# Substitutions in a minibinder against a TIGR01777 family protein

The target was a bacterial TIGR01777 family protein.

Target sequence: MKIVITGATGFIGTPLSGLLICAGHHLTILTRALRRTASRSAHVQHVEWNPADEAGVVARVDGCDAVINLAGENIAARRWTKKQKEKILTSRVSATQCLVRSIQKAGVKPRVLISTSAMGYYGPRGDESLDETAPCGKGFLASTCKAWEAHAVRAEDFGVRVVRLRIGVVLGKGGGALEKMTPPFKCFLGGWLGSGEQWMSWIHLEDVVRLIDACLTNGNLKGPVNVTAPEPVTNKVFSIALAEALNRPCLMPVPSFALKVLFGEMADELLLKGQRVIPRKALDMGFEFRFPEIHGALESIFGVQQ

Starting binder sequence: DDDDDDKLNAFWDEWMAQLKELEPVIDRWFARRRRGGGDDDDEDEIISRIISLFFEFFFFPFVFALSSD

Predicted structure:
Amino acid sequence: MKIVITGATGFIGTPLSGLLICAGHHLTILTRALRRTASRSAHVQHVEWNPADEAGVVARVDGCDAVINLAGENIAARRWTKKQKEKILTSRVSATQCLVRSIQKAGVKPRVLISTSAMGYYGPRGDESLDETAPCGKGFLASTCKAWEAHAVRAEDFGVRVVRLRIGVVLGKGGGALEKMTPPFKCFLGGWLGSGEQWMSWIHLEDVVRLIDACLTNGNLKGPVNVTAPEPVTNKVFSIALAEALNRPCLMPVPSFALKVLFGEMADELLLKGQRVIPRKALDMGFEFRFPEIHGALESIFGVQQ
Amino acid sequence: DDDDDDKLNAFWDEWMAQLKELEPVIDRWFARRRRGGGDDDDEDEIISRIISLFFEFFFFPFVFALSSD
Repeated sequence: MKIVITGATGFIGTPLSGLLICAGHHLTILTRALRRTASRSAHVQHVEWNPADEAGVVARVDGCDAVINLAGENIAARRWTKKQKEKILTSRVSATQCLVRSIQKAGVKPRVLISTSAMGYYGPRGDESLDETAPCGKGFLASTCKAWEAHAVRAEDFGVRVVRLRIGVVLGKGGGALEKMTPPFKCFLGGWLGSGEQWMSWIHLEDVVRLIDACLTNGNLKGPVNVTAPEPVTNKVFSIALAEALNRPCLMPVPSFALKVLFGEMADELLLKGQRVIPRKALDMGFEFRFPEIHGALESIFGVQQ
Repeated sequence: DDDDDDKLNAFWDEWMAQLKELEPVIDRWFARRRRGGGDDDDEDEIISRIISLFFEFFFFPFVFALSSD
């Protein structure tokens, strides 16, 4: 397939691009900052992405088989000030709008748009199990995901299959949540957050990449897709499992008030509350998770060092 | 306000940087200890740094909240 990808140099995008190249696909990587280390081969082309140059983007999308949109500002990079919230929202909406307009103007349209969303679509929830039919929740992340997905869905007006990936907490080396969570544990300061009873809908990075590939090739898969392992865990269960994988204690629970002072609204939406999300569509299509269980997932990430 | 947000972001970034600096010190200390060459002064320094980082994290939000009402 000829595939146009945004966010291809990020945490998910890097291993996804590797898988797609090995499968024999041809990639056009759209990036806002062309890097000196960017490789080029007969199968990979790196192109500077300027959203103001609509004709240039249309030229890249025209005649491609698929568009994969992974672009977005890191939601946990800084406290959620008004300015930071605007960056989080506009980085996602403007990128998605640009790609959908380019699909609209393409003479030969792609067969599929795979566009990211997040578990934040559902908002903070209690213990209720949520599949892809569950309604949008409340809060900053819910409203952001709602707007983000709404822009992606407009590509259906042009006969394009749209998959909206509601991605959970991605676990892997070299980025994501583990990069921030691991240092306190390694320094013997590990513990769960607040009560630890909030749900974490997690997924191994390898399974994220494999599920995106399945969405790319399965023409019957459309609409929202929960990208999460089949057995969500509480933050306490996760924190204990992480400590075990690192051969470290889990003795220093972080008080809710400390997190609320340090992180404000982000503490309430991202750290102290969560969602119990079930990957119903992936399960119904017979997707086989390589890492369905949290201990095995963390062992695959950290266990080689033992 | 924006000043408070900047101070809180800076505290978090510095605290994380100190943890990331300490990780390899701990790893090297364990490597030397497995070979029978560990130094008690190194152990005392590591424990002292861990205790300091614990109290910085635990008390900074409390002190900040009291001063920033």

All structures and binding effects described here were computed, not measured.

## Tyrosine in place of Phe11, leucine in place of Asp27

The takeaway for these substitutions in the binder's first helix was that predicted binding deteriorated sharply from the starting design. Phe11 had rested against target Leu262, while Asp27 had only grazed target Arg248. Tyrosine added a hydroxyl to a nonpolar contact, and leucine removed a negative charge near an arginine. Either could have been costly, but the variant could not be placed reliably on the target. The starting design was kept.

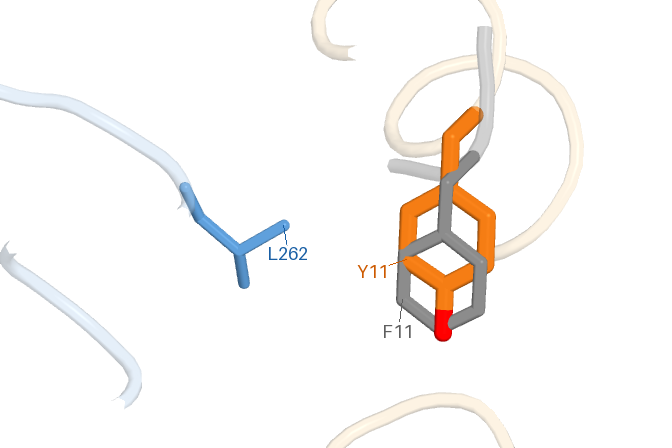
Tyrosine in place of binder Phe11 near target Leu262, with the old side chain gray, the new one orange and the target blue. Each close-up shows one of several predicted models, with close polar atoms joined by dashes; the discussion ignores those that don't recur across predictions.

## Tryptophan in place of Asp5, glutamine in place of Lys20

The effect of this pair on predicted binding was strongly detrimental. Binder Asp5 had formed a salt bridge with target Arg79 and touched Thr81, while binder Lys20 had lain against target Pro183. A bulky, neutral tryptophan could not reproduce that charge pairing, a plausible cause, although no dependable model of the complex emerged. Neither substitution was retained.

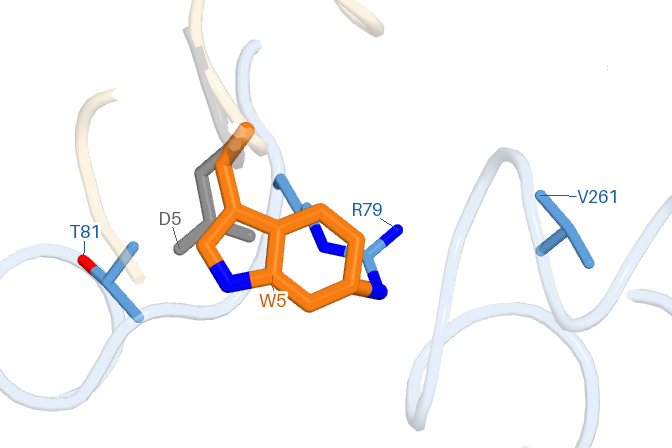
Tryptophan in place of binder Asp5, with target Arg79, Thr81 and Val261.

## Alanine in place of both Leu19 and Glu23

With these alanines in the first helix, predicted affinity improved. Binder Leu19 had contacted target Pro183, Pro184 and Cys187, whereas Ala19 reached only Pro183. Binder position 23 lost target Pro183 but stayed against Lys186.

Neighboring residues gained, however: binder Trp15 reached target Leu189, binder Met16 reached target Pro184, and binder Lys20 formed a salt bridge with target Glu179. Small, helix-favoring side chains may have let the helix settle better against the target's rigid prolines. This became the best design so far.

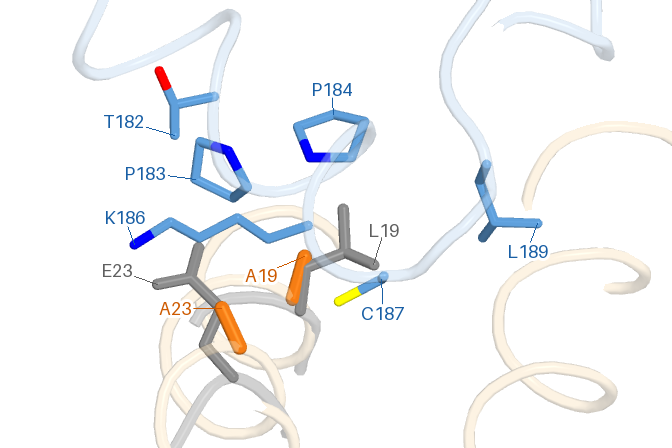
Alanine in place of binder Leu19 and Glu23, with target Pro183, Pro184, Lys186 and Cys187.

## Tyrosine in place of Lys20, tryptophan in place of Leu53

These aromatic substitutions were predicted to weaken binding greatly. Binder Lys20 had touched target Pro183 and paired with Glu179, a salt bridge unavailable to tyrosine. Leu53, in the binder's second helix, had only brushed target Cys187 and Leu189, but light contact did not necessarily mean room for tryptophan. Without a reliable bound arrangement, lost charge and added bulk could not be told apart. Both substitutions were dropped.

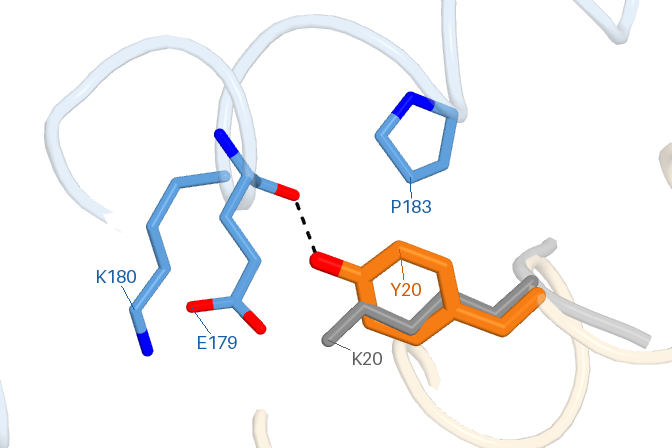
Tyrosine in place of binder Lys20, with target Glu179, Lys180 and Pro183.

## Tyrosine in place of Ile26, tryptophan in place of Phe30

The takeaway for this step was a steep decline in computed binding. Binder Ile26 had packed against target Cys187, and binder Phe30 against target Phe188 and Arg248. Enlarging side chains one helical turn apart may have crowded this patch, though the variant's placement was too uncertain to show it. The best design so far stood.

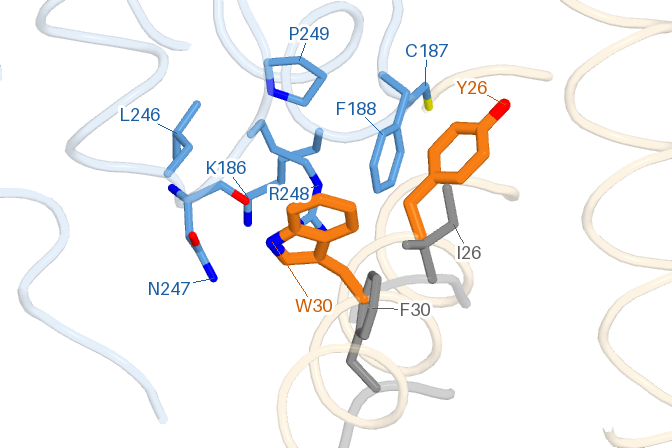
Tyrosine in place of binder Ile26 and tryptophan in place of Phe30, overlaid on the earlier design's pose near target Cys187, Phe188 and Arg248.

## Asparagine in place of Phe11, glutamate in place of Arg34

The modelled effect of these substitutions on binding was severely detrimental, and they were discarded. No trustworthy complex was obtained. Binder Arg34 had made no lasting target contact, so suspicion fell on the loss of the Phe11 ring against target Leu262. Both tyrosine and asparagine had made this position more polar, suggesting a preference for a nonpolar side chain, but neither was tested alone.

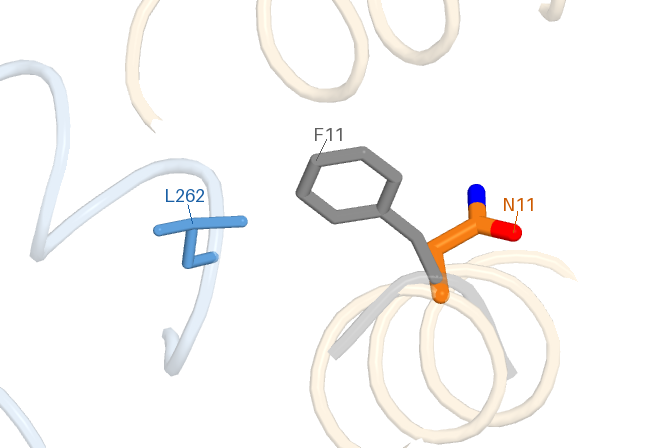
Asparagine in place of binder Phe11, with target Leu262.

## Tyrosine in place of Ile50, tryptophan in place of Phe57

Predicted affinity for this second-helix variant was heavily compromised. Binder Ile50 had met target Leu189, and binder Phe57 had spanned target Val254 and Leu262. These aliphatic surfaces may have been poorly suited to larger side chains bearing polar groups, but the new contacts could not be established. The pair was not carried forward.

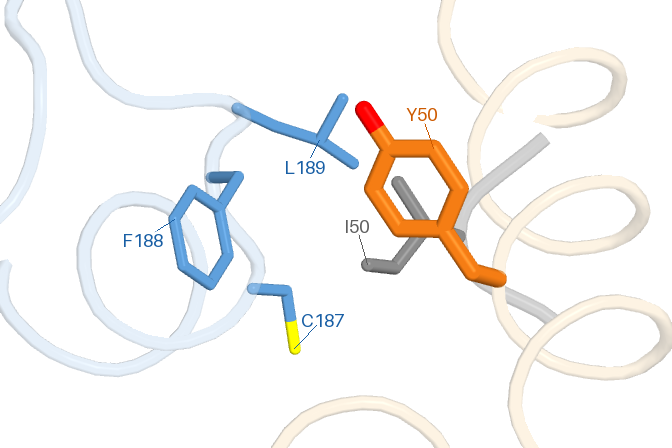
Tyrosine in place of binder Ile50, with target Cys187, Phe188 and Leu189.

## Alanine in place of Leu8, leucine in place of Phe30, valine in place of Pro61

Together, these substitutions improved predicted binding. Binder Ala8 kept target Arg79 but gave up Leu262, and binder Leu30 kept target Phe188 but gave up Arg248. Binder Val61 retained the proline's contacts with target Ala258, Val261 and Leu262 and added Phe257. Elsewhere, binder Ile26, Phe57 and Phe64 gained target Phe188, Ala258 and Val261, respectively.

Replacing proline restored a backbone hydrogen-bond donor and may have regularized the second helix, though the smaller side chains at 8 and 30 could also have helped. All three entered the best design so far.

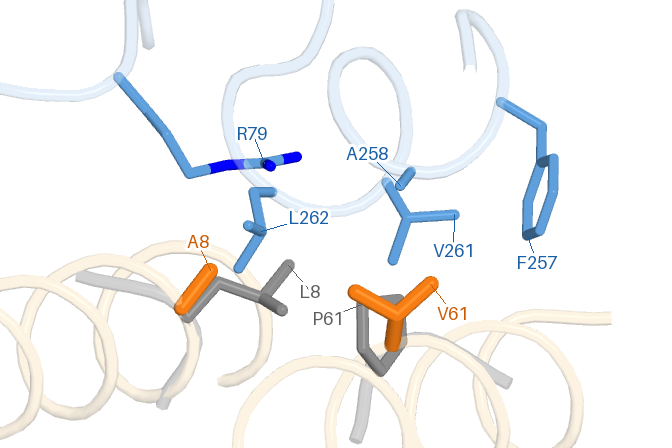
Valine in place of binder Pro61 and alanine in place of Leu8, with target Arg79, Phe257, Ala258, Val261 and Leu262.

## Glycine in place of Asn9, isoleucine in place of Met16, phenylalanine in place of Leu30

The takeaway for this combination was that expected binding deteriorated greatly. Binder Asn9 had lain against target Arg78 and Arg79 and hydrogen-bonded to the Arg79 backbone; glycine scarcely reached Arg79. Binder Ile16 preserved contact with target Pro183 and Pro184, and binder Phe30 regained target Arg248.

Binder Asp5 shifted its packing from target Thr81 to Arg79, binder Ala8 gained target Leu262, and binder Ile26 lost target Phe188. The missing hydrogen bond and glycine's flexibility offered a likely, though unisolated, explanation. The variant was set aside.

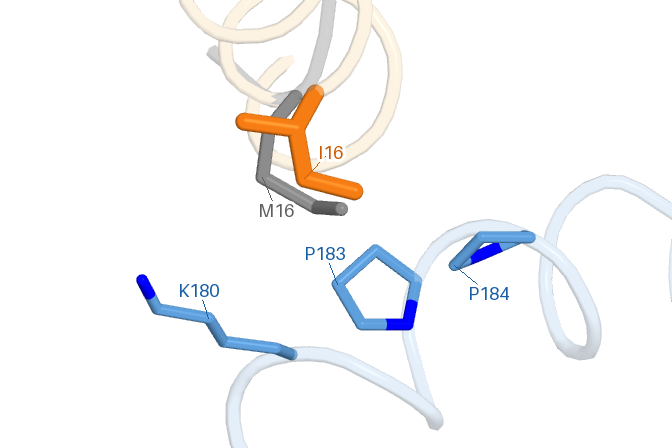
Isoleucine in place of binder Met16, with target Lys180, Pro183 and Pro184.

## Tyrosine in place of Trp12, glutamate in place of Ala23

The effect of this pair on computed binding was detrimental. Binder Tyr12 still met target Phe263, and binder Glu23 recovered target Pro183 alongside Lys186. However, binder Trp15 lost target Leu189, and binder Phe62 lost target Phe257. The smaller ring or the longer glutamate may have altered how the helices sat. Trp12 and Ala23 stayed.

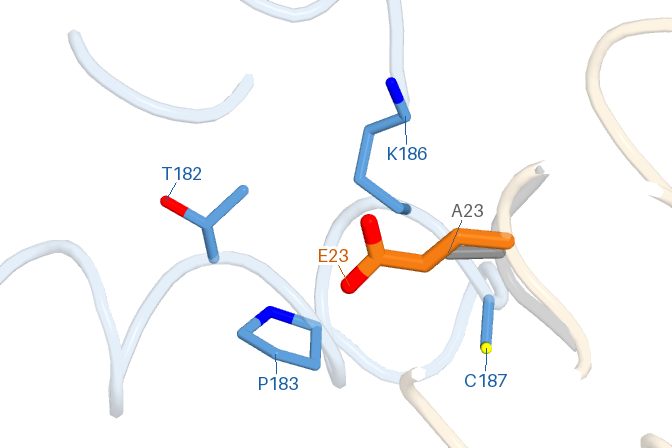
Glutamate in place of binder Ala23, with target Thr182, Pro183, Lys186 and Cys187.

## Tyrosine in place of Phe58, serine in place of Val63

Modelled affinity for this variant was improved. Binder Tyr58 lay against target Pro255 as phenylalanine had, and neither valine nor serine at 63 engaged the target consistently. Binder Ala65 gained target Val261, while binder Val61 lost target Leu262. These small contact changes did not explain the gain. Both substitutions joined the best design so far.

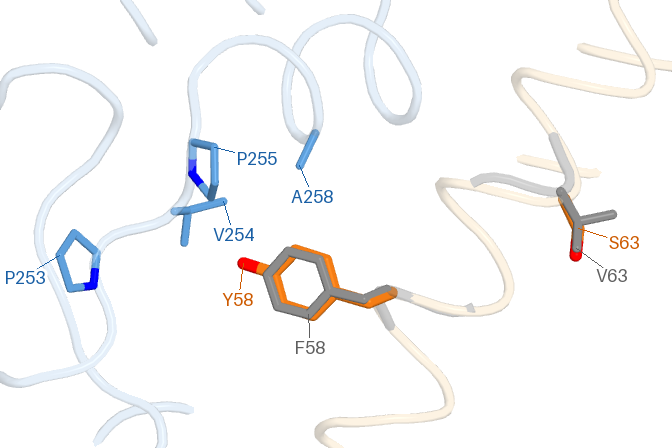
Tyrosine in place of binder Phe58 and serine in place of Val63, with target Pro253, Val254, Pro255 and Ala258.

## Glutamine in place of Asn9, proline in place of Ala31

This pair greatly weakened predicted binding, leaving no credible bound structure. Glutamine lengthened the binder side chain beside target Arg78 and Arg79 but preserved its amide. Binder Ala31 had no stable target contact, yet it lay within the first helix, which proline could have distorted. That seemed the likelier cause, and neither substitution was kept.

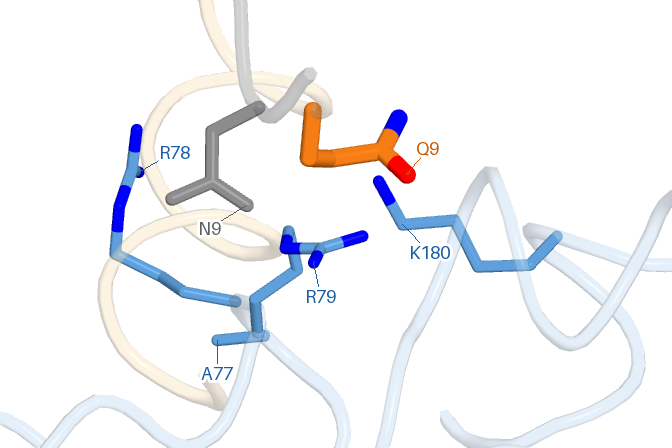
Glutamine in place of binder Asn9, overlaid on the earlier design's pose near target Ala77, Arg78, Arg79 and Lys180.

## Lysine in place of Asp5, aspartate in place of both Asn9 and Met16

The takeaway for these charge changes was a large loss of predicted binding. Lysine put a positive charge where binder Asp5 had paired with target Arg79. Binder Asp9 lacked asparagine's side-chain hydrogen-bond donor, and Asp16 brought a charge to where methionine had packed against target Lys180, Pro183 and Pro184. Each was a plausible liability, but the bound geometry remained unresolved. None was adopted.

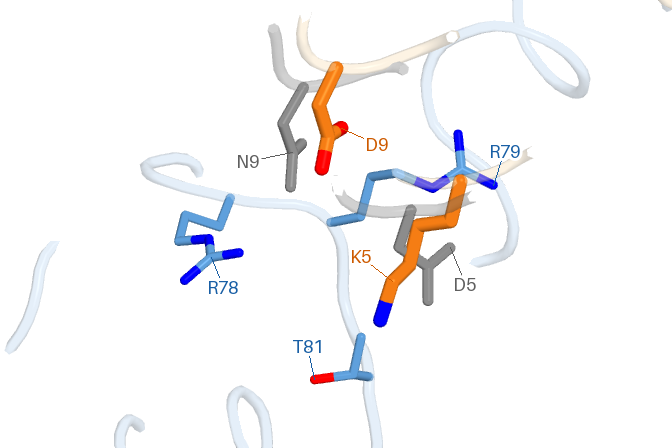
Lysine in place of binder Asp5 and aspartate in place of Asn9, with target Arg78, Arg79 and Thr81.

## Glutamine in place of Asn9, glutamate in place of Lys20, leucine in place of Ala65

The effect of these substitutions on predicted binding was roughly neutral. Binder Gln9 no longer packed against target Arg79 but kept the backbone hydrogen bond and the Arg78 contact. Binder Glu20 stayed on target Pro183 and formed a salt bridge with Lys180, replacing lysine's bridge to Glu179. Binder Leu65 reached target Phe257 as well as Val261. Binder Ala8 and Phe60 gained target Leu262 and Val261, respectively, while binder Leu53 lost target Cys187.

Gains and losses may have cancelled. Glutamine's acceptability here also pointed to Pro31 as the earlier problem. The best design so far was unchanged.

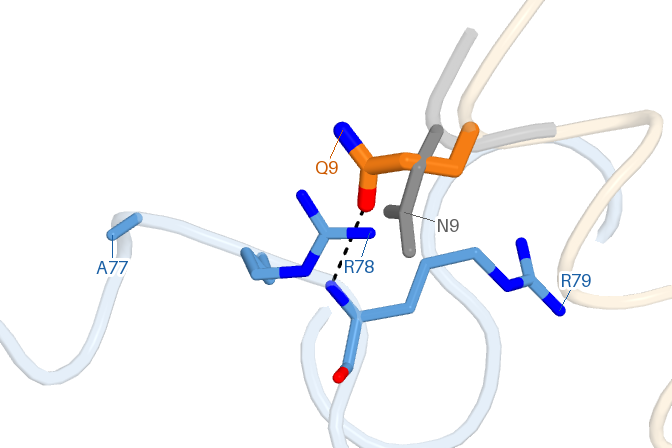
Glutamine in place of binder Asn9, with target Ala77, Arg78 and Arg79.

## The final design and what the predictions favored

The best design overall carried Ala8, Ala19, Ala23, Leu30, Tyr58, Val61 and Ser63. Its predicted binding was far better than the starting design's, and its interface was modelled with confidence.

Final binder sequence: DDDDDDKANAFWDEWMAQAKELAPVIDRWLARRRRGGGDDDDEDEIISRIISLFFEFYFFVFSFALSSD

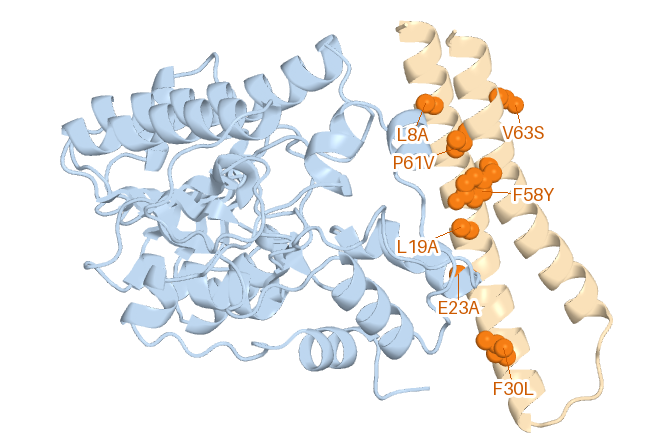
The final complex, with the target pale blue, the binder pale orange and side chains that differ from the start as orange spheres.

The predictions favored a broad nonpolar face across both helices. Binder Phe11, Trp12, Phe57 and Phe60 gathered aromatic rings around target Leu262, and binder Tyr58 covered target Pro255. Binder Val61 and its neighbors met target Phe257 and Val261. Binder Trp15 and Met16 lay on the target's Pro183–Pro184 patch, with small residues favored jointly at binder positions 19 and 23. Binder Leu22, Ile26, Leu30, Ile50, Leu53 and Phe54 covered target Cys187 through Leu189.

Polar partners complemented this face. Binder Asp5 and Asp13 paired with target Arg79 and Arg78, respectively, and binder Asp27 with target Lys186 and Arg248. An amide at binder position 9 held the target backbone, while position 20 appeared to accept either charge, given target Glu179 and Lys180 nearby.

Because substitutions always came in groups, preferences at single positions remained inferences. The predictions disfavored combinations that put larger aromatics at binder positions 26, 30, 50, 53 or 57, added polarity at 11 or 16, removed the acid at 5 or the amide at 9, or introduced glycine or proline into the first helix.